Student: The target is a glutathione transferase from jawed vertebrates, with this sequence: MGLELYLDLISQPCRAVYIFARSNNIPFEFKHVELLKGQQRTEEFRKVNLLMTVPALKDDSFTLAESIAIFLYLARKFKTPDHWYPADLQKRARVDEYMAWQHTTIHAKAGIILVQKMLTLIITGKPVPAEKMQSLIEELNVVLSQFEEKFLQDKPFIAGTEVSLADLLALEDLVQPLSVGHDPFEGRPKLAEWRQRVEGAVGKQLCQEAHQVLLNSSNPSADKLPPEVLEHLKKKYLQ

The starting minibinder is: MTNYEIGKLVERKSDENGLGFYEALHVIVEEYKEARKSGEITDEEYEERLDELVDYLEDVLLSPMR

Co-folded model of the target and the binder:
Amino acid sequence: MGLELYLDLISQPCRAVYIFARSNNIPFEFKHVELLKGQQRTEEFRKVNLLMTVPALKDDSFTLAESIAIFLYLARKFKTPDHWYPADLQKRARVDEYMAWQHTTIHAKAGIILVQKMLTLIITGKPVPAEKMQSLIEELNVVLSQFEEKFLQDKPFIAGTEVSLADLLALEDLVQPLSVGHDPFEGRPKLAEWRQRVEGAVGKQLCQEAHQVLLNSSNPSADKLPPEVLEHLKKKYLQ
Amino acid sequence: MTNYEIGKLVERKSDENGLGFYEALHVIVEEYKEARKSGEITDEEYEERLDELVDYLEDVLLSPMR
Repeated sequence: MGLELYLDLISQPCRAVYIFARSNNIPFEFKHVELLKGQQRTEEFRKVNLLMTVPALKDDSFTLAESIAIFLYLARKFKTPDHWYPADLQKRARVDEYMAWQHTTIHAKAGIILVQKMLTLIITGKPVPAEKMQSLIEELNVVLSQFEEKFLQDKPFIAGTEVSLADLLALEDLVQPLSVGHDPFEGRPKLAEWRQRVEGAVGKQLCQEAHQVLLNSSNPSADKLPPEVLEHLKKKYLQ
Repeated sequence: MTNYEIGKLVERKSDENGLGFYEALHVIVEEYKEARKSGEITDEEYEERLDELVDYLEDVLLSPMR
């Protein structure tokens, strides 16, 4: 089998693609692209994906970027169960609606908390100020309310009664703040119960495996950076 | 150097020495400092090298996960 997936499990969409492929017994070679080592920026990886993003797919001579495109390619090639991307018009529209909405909302707002923590630690050696972290959390809370009220409602899953690609992508975005000690499920019992349903549907042990990679990888130390790099970062960010 | 070229340099330093990402950056900075002291690069070129590493680090940490 000539299928390769280029992944780093600190990346939300990489975890989603990884879990999807594993839970559906899709055979692939895991090609580790270490983002913190800059491996996505090598000439070798540019031959696979000129955009230098992960996840990326290579199927013999065919290459593909973008997690949503990769999901749909895999679902079609391996004929995964219909509920992942339903043939039913209205259920599919709900999956498409979430996937189109999520980049600038859930994905961006859940991801920025980790990036801001990492940048602040790198620049100052100290945690993000509480006021700034609170502001980021408030922005995330707006989109979490929209997710619960519009996309989930009283349904067990986004597309209705069965798990789909939309739920898996959403779960992996929402796990990201756990890496910095913020639990978006706390105080949101509907969201917490939905998480349990999604993890149950794809395999709780598989989710734990993938999520542990995130937790182990996400905590850079500012004392490891060369002081000269820190000084230039401080000049750029702290006027 | 471009961010691509710096990424290759970081990868090579990591592989040659069994180093993590941040330790590889530290080796690169020490090499820049030695080049400045030896006269291989000017003070201005040294500052440009450090700015390039800063730009690379920002890109790596903010790189789009798509």

Tutor: All structures and binding changes here come from computational predictions, not from measurements.

Student: Hypothetically, would K37E/R49K make this binder worse at binding the target or better?

Tutor: Neither, by prediction, so the starting design remains the current lead. Binder positions 37, in helix 2, and 49, in helix 3, make no lasting contact with the target before or after. That probably explains why even a charge reversal is tolerated.

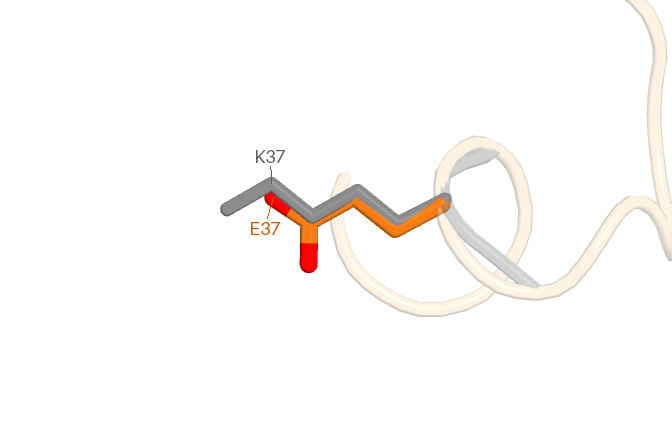
K37E, with no target residue near enough to draw; close-ups show old side chains in gray, new ones in orange and target residues in blue. These views use one predicted model apiece and draw its polar contacts as dashes; some don't hold up in repeat predictions, and the text doesn't count them.

Student: Rate Y22R/L25I as a modification to the binder's binding.

Tutor: Harmful, most likely, and the pair is dropped. In binder helix 2, Y22 lies against the target's P220, K224 and L225, while L25 rests on its P226. The variant has no reliable predicted pose. Arginine may suit that largely nonpolar surface poorly, but the two mutations' effects can't be separated.

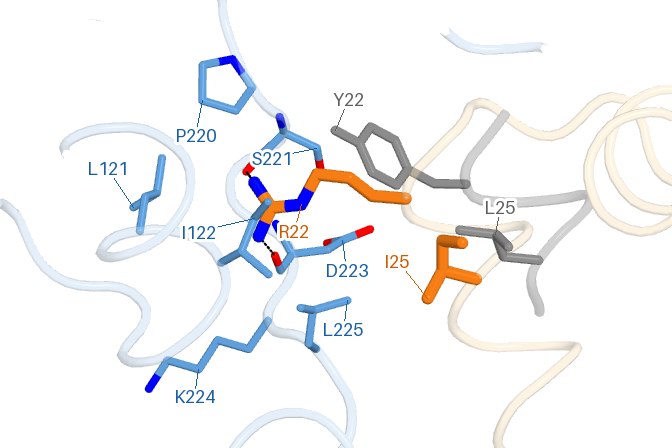
Y22R/L25I near the target's P220, K224 and L225.

Student: Would the Y22E variant be preferred over the current lead for engaging the target?

Tutor: No, the lead is predicted to bind better. The variant cannot be placed with confidence, and this time binder position 22 is the only change. Glutamate might seem a partner for the target's K224, but the tyrosine's broad ring, covering P220 and L225 as well, appears to matter more.

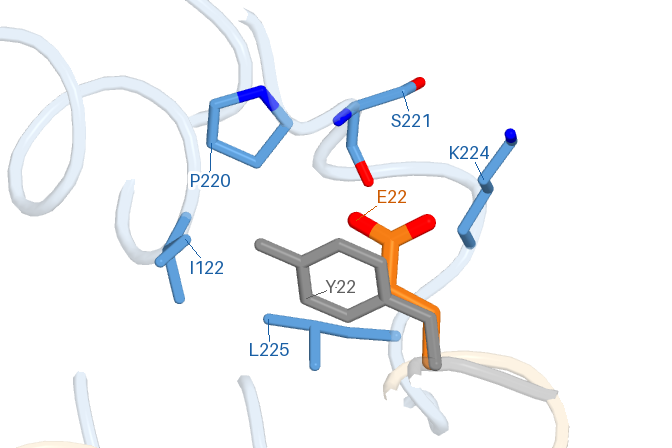
Y22E laid onto the earlier pose, beside the target's P220, K224 and L225.

Student: Is binding lost with F21D/L61A?

Tutor: Yes, predicted binding declines, so the lead stands. The binder's F21 touches the target's L36 and K37, and its L61, in helix 3, meets the target's I122. Both mutations remove hydrophobic bulk and the pose becomes uncertain. Either or both could be responsible.

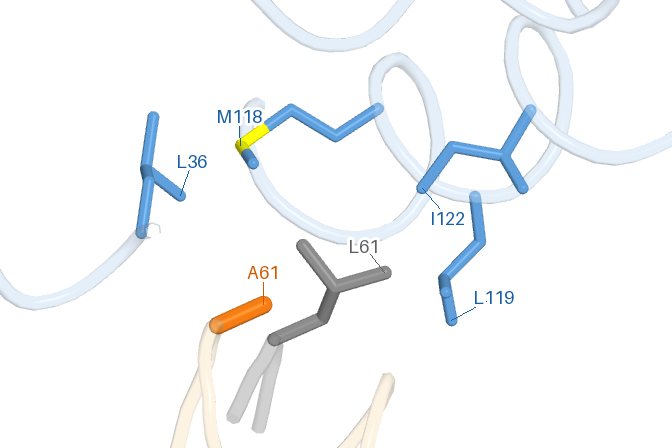
L61A near the target's L36, M118, L119 and I122.

Student: If we make R66Q, do we lose affinity?

Tutor: No, a large gain is predicted, and this variant becomes the current lead. The binder's terminal R66 lay against the target's T53, formed a salt bridge with the target's E66 and used its backbone to hydrogen bond to V54 and S67. Q66 instead hydrogen bonds to the target's R41.

Nearby contacts shift too. The binder's S63 gains the target's L35 and Q40, and its P64 gains I10, while its M65 leaves S11 and P13. Removing arginine may let the binder's end settle more comfortably, even at the cost of a salt bridge.

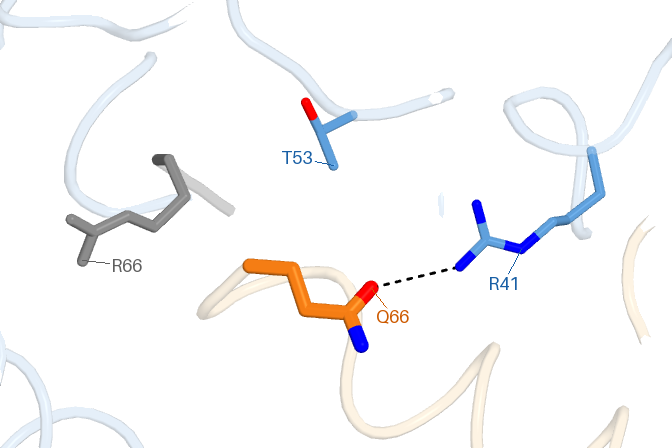
R66Q with the target's R41 and T53, the old binder laid onto the new pose.

Student: I'd like to learn whether the L50Q variant is expected to keep, gain or lose binding to the target.

Tutor: It is likely to lose a great deal, and is set aside. L50, in binder helix 3, nestles against the target's E228 and H232; with glutamine, no dependable pose emerges. Those partners are polar, but their carbon chain and ring offer surfaces that leucine presumably covers better than an amide does.

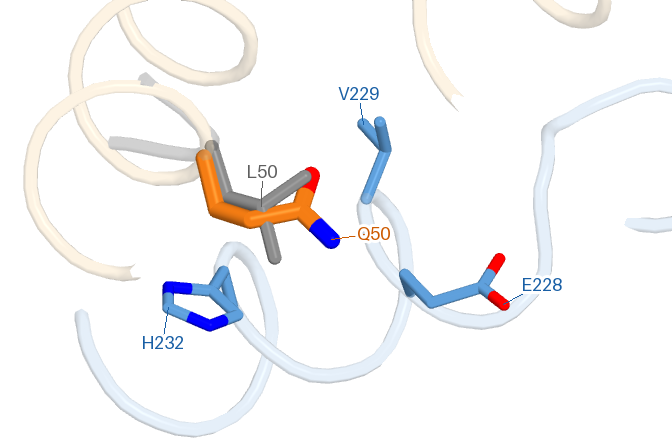
L50Q laid onto the earlier pose, with the target's E228, V229 and H232.

Student: Hypothetically, would K8R weaken or strengthen binding?

Tutor: Neither, in the model, and the lead keeps K8. This lysine in binder helix 1 forms a salt bridge with the target's E43, whereas arginine only grazes E43 and R41. That particular salt bridge seems to contribute little.

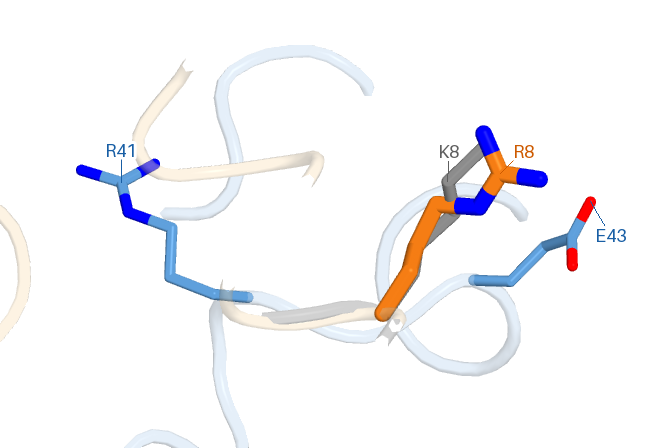
K8R beside the target's R41 and E43.

Student: How would you rate F21Y as a modification?

Tutor: Neutral for binding, most likely, so F21 stays. Either ring at this helix 2 position leans on the target's K37. Tyrosine preserves the aromatic surface, and its hydroxyl adds no evident interaction.

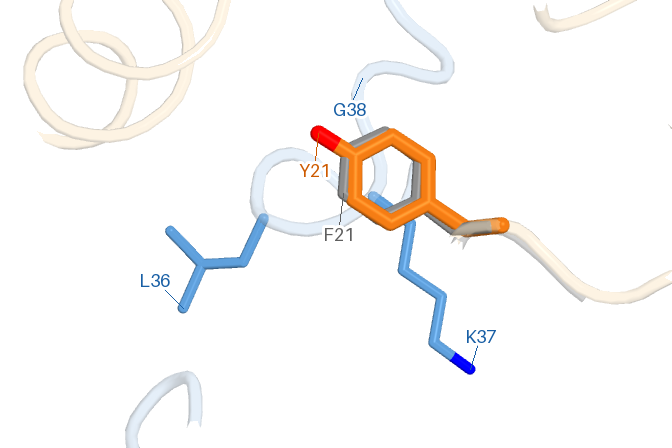
F21Y with the target's L36, K37 and G38.

Student: Would G7L/E58Q be preferred over the current lead?

Tutor: No, the lead is predicted to bind far better. G7, in binder helix 1, just brushes the target's R41. E58, in helix 3, lies against the target's K236 and Y237, with a salt bridge to the first and a hydrogen bond to the second. The variant's placement is unreliable. Leucine could crowd the interface and glutamine removes a charge, but this pair doesn't tell us which matters.

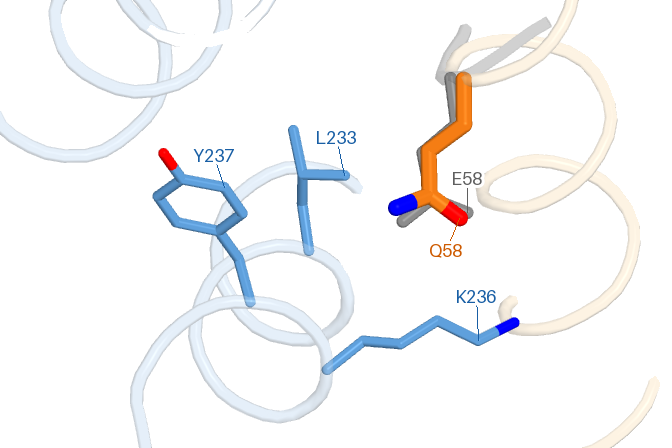
E58Q near the target's L233, K236 and Y237.

Student: Is binding lost with E58P?

Tutor: Yes, it declines steeply in the prediction, and the variant is discarded without a trustworthy pose. Proline can reproduce neither the salt bridge to the target's K236 nor the hydrogen bond to Y237. Lacking a backbone amide hydrogen, it may also distort binder helix 3.

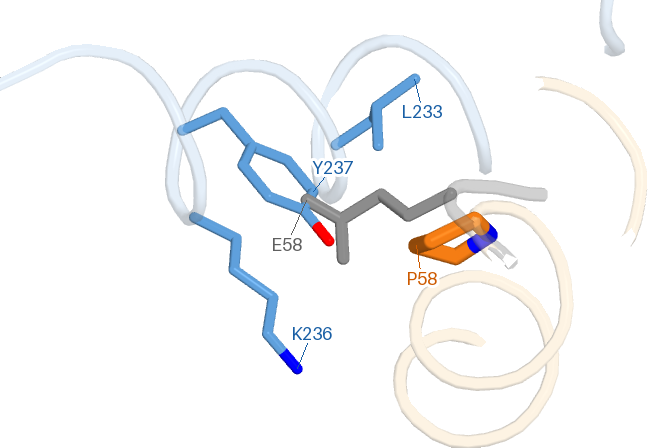
E58P near the target's L233, K236 and Y237.

Student: If we make E58S, do we lose affinity?

Tutor: Yes, predicted affinity falls sharply, so E58 stays. Serine still hydrogen bonds to the target's Y237, but loses the salt bridge to K236 and the packing against both residues. A hydrogen bond alone is apparently not enough. Glutamate's negative charge, helped by its reach, is a plausible explanation for all three variants at this position.

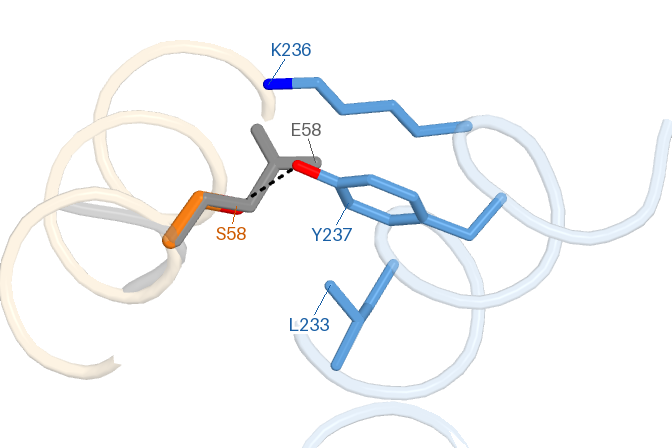
E58S with the target's L233, K236 and Y237.

Student: Is the L25V variant expected to keep, gain or lose binding?

Tutor: It is likely to lose heavily, and the lead keeps L25. Valine still touches the target's P226, and elsewhere the binder's E47 stops resting against the target's H232. Those contacts hardly explain so large a drop. Valine and the earlier isoleucine both branch at the beta carbon, which may fit this spot in helix 2 poorly.

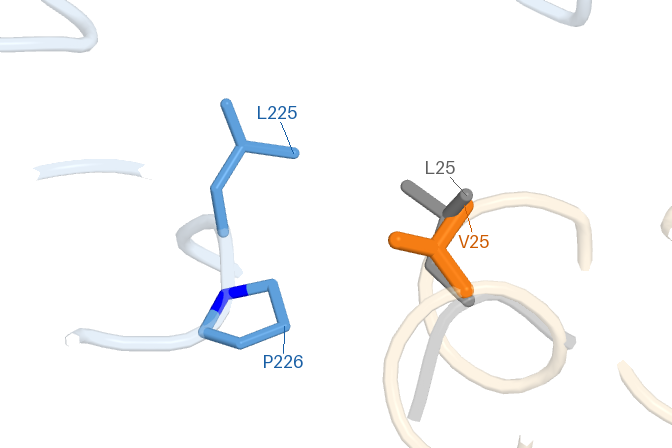
L25V beside the target's L225 and P226.

Student: Hypothetically, would V54A/L57I make the binder worse or better?

Tutor: Better, by prediction, and both mutations enter the current lead. In binder helix 3, A54 keeps valine's contacts with the target's H232 and L233, while I57 retains L225 and adds L233. The binder's K33 and D51 also gain packing against the target's E228 and H232, respectively. Its E58 loses packing against K236, and its P64 a backbone hydrogen bond to the target's S11.

A smaller residue next to a reshaped one may let the helices sit more snugly, though neither mutation can be credited alone.

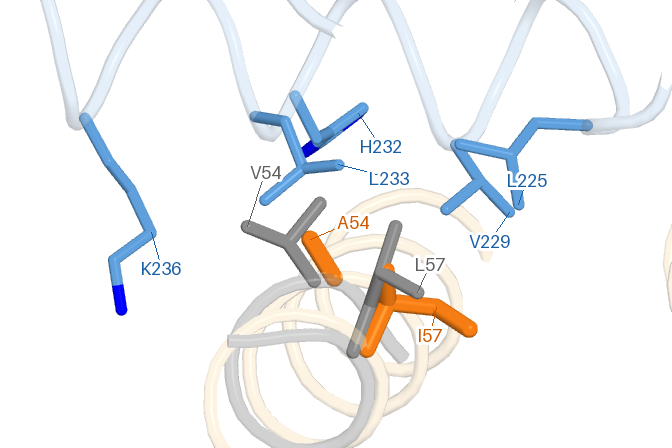
V54A/L57I with the target's L225, V229, H232, L233 and K236.

Student: Rate Q66L for its effect on binding.

Tutor: Neutral, most likely, so Q66 is retained. In the current lead, the binder's Q66 only skims the target's R41 and V54, and leucine makes no consistent contact. This suggests the earlier gain owed more to removing arginine than to anything specific about glutamine.

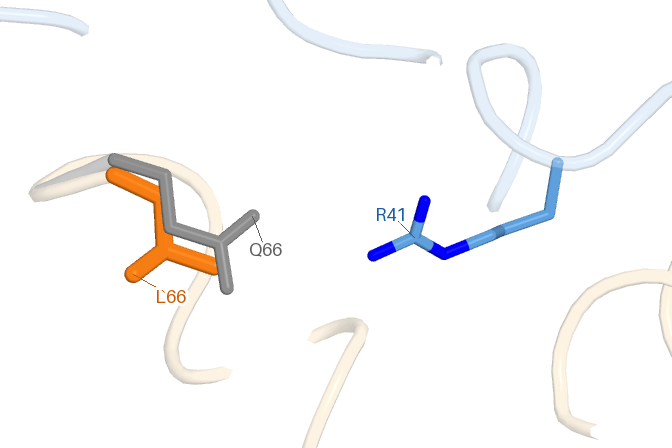
Q66L near the target's R41.

Student: Would the P64I variant be preferred over the current lead?

Tutor: Yes, it is predicted to bind better and becomes the lead. Near the end of binder helix 3, both residues contact the target's I10, L36 and M118, while the binder's S63 shifts its packing from the target's L35 to Q40. With the partners at position 64 unchanged, my inference is that isoleucine fills this hydrophobic patch more fully, or suits the helix better than proline.

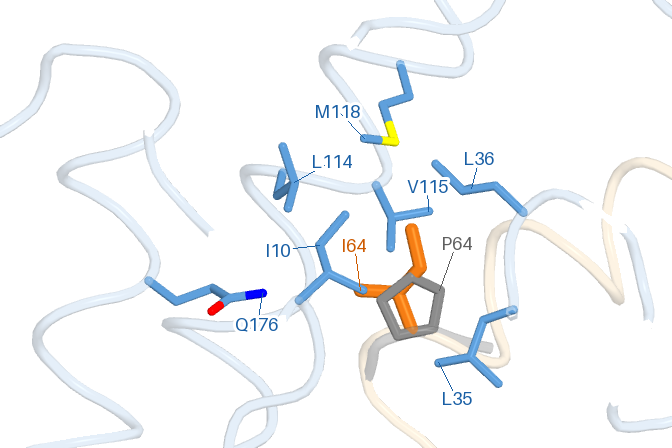
P64I among the target's I10, L36, V115 and M118.

Student: Is binding lost with H26Y/Q66K?

Tutor: Yes, the predicted decline is large, and neither mutation is kept. H26, in binder helix 2, hydrogen bonds to the backbone of the target's K224 and touches P226. Tyrosine bonds to the L225 backbone instead and spreads over L225, P226 and P227. At the binder's end, Q66 in this lead hydrogen bonds to the target's V54 backbone, which lysine merely grazes. The binder's E11 also loses its bond to the target's E43 backbone.

A positive charge at 66 may be unwelcome, as arginine hinted, but the tyrosine could equally be responsible despite its wider contact.

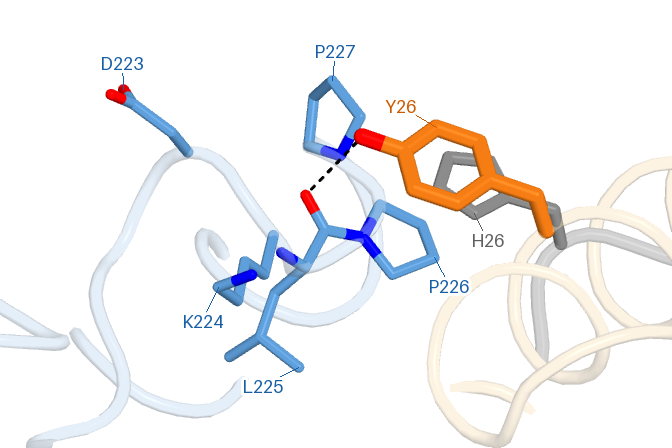
H26Y beside the target's K224, L225, P226 and P227.

Student: If we make D51R/I64V, do we lose affinity?

Tutor: No, predicted affinity is kept, and the lead is unchanged. The binder's R51 still touches the target's H232 but lacks aspartate's hydrogen bond, and its V64 meets I10, L36 and M118 just as isoleucine does. The binder's Y56 and L61 lose contact with the target's R41 and I122, respectively. Both positions seem to have some latitude, unless the two effects cancel.

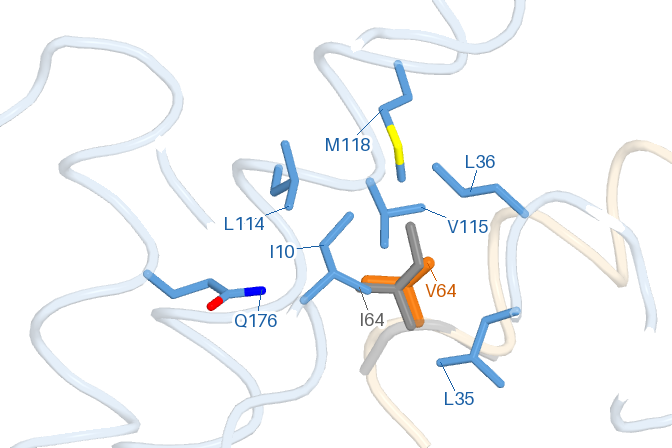
I64V among the target's I10, L36, V115 and M118.

Student: Should I expect D59N to keep, gain or lose binding?

Tutor: It is likely to lose binding, so D59 stays. This aspartate in binder helix 3 forms a salt bridge with the target's R41, which asparagine scarcely contacts. The binder's Y4 gains a hydrogen bond to the target's E43, while its K8 and S63 lose packing against E43 and Q40, respectively. Since asparagine is nearly the same size, the missing charge is the probable cause.

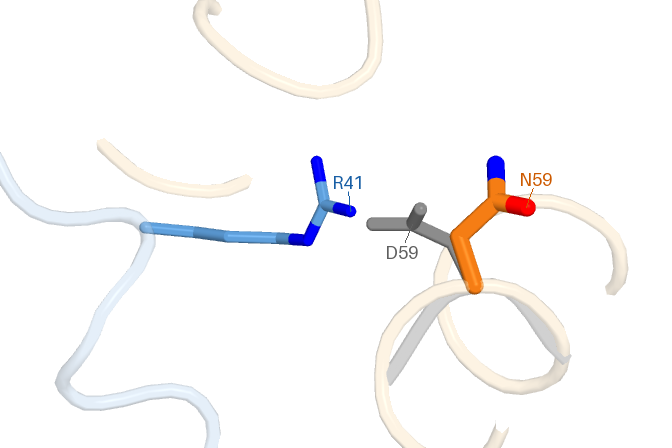
D59N beside the target's R41.

Student: Which design comes out best overall?

Tutor: The one carrying V54A/L57I/P64I/R66Q, with a confidently modelled interface and far better predicted binding than the start: MTNYEIGKLVERKSDENGLGFYEALHVIVEEYKEARKSGEITDEEYEERLDELADYIEDVLLSIMQ

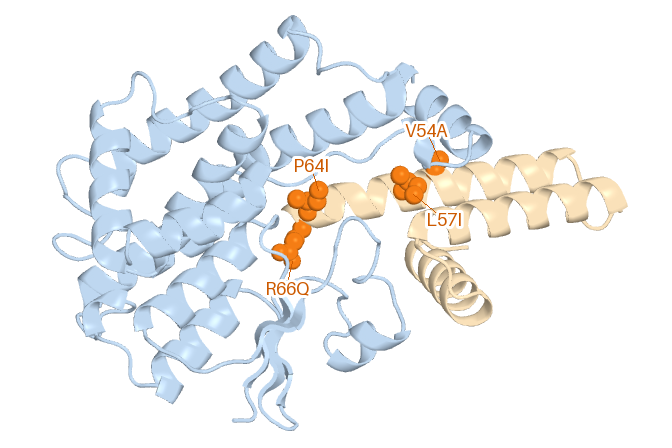
The final complex, with the target in pale blue, the binder in pale orange and side chains that differ from the start as orange spheres.

Student: What does this target want from a binder?

Tutor: The predictions favor well-fitted nonpolar side chains along the target's stretch from K224 to L233: the binder's aromatic Y22, leucines at 25 and 50, and A54 paired with I57. They also favor a branched hydrophobic residue at binder position 64, against the target's I10, L36 and M118. Two binder acids appear important, E58 facing the target's K236 and D59 facing its R41. An aromatic ring at binder position 21 and leucine at 61 are worth keeping, though they were only removed together.

The predictions argue against glutamate at binder position 22, valine at 25, glutamine at 50 and neutralizing either acid. At the terminal position 66, they favor an uncharged residue over arginine. Binder positions 8, 37 and 49 look more forgiving.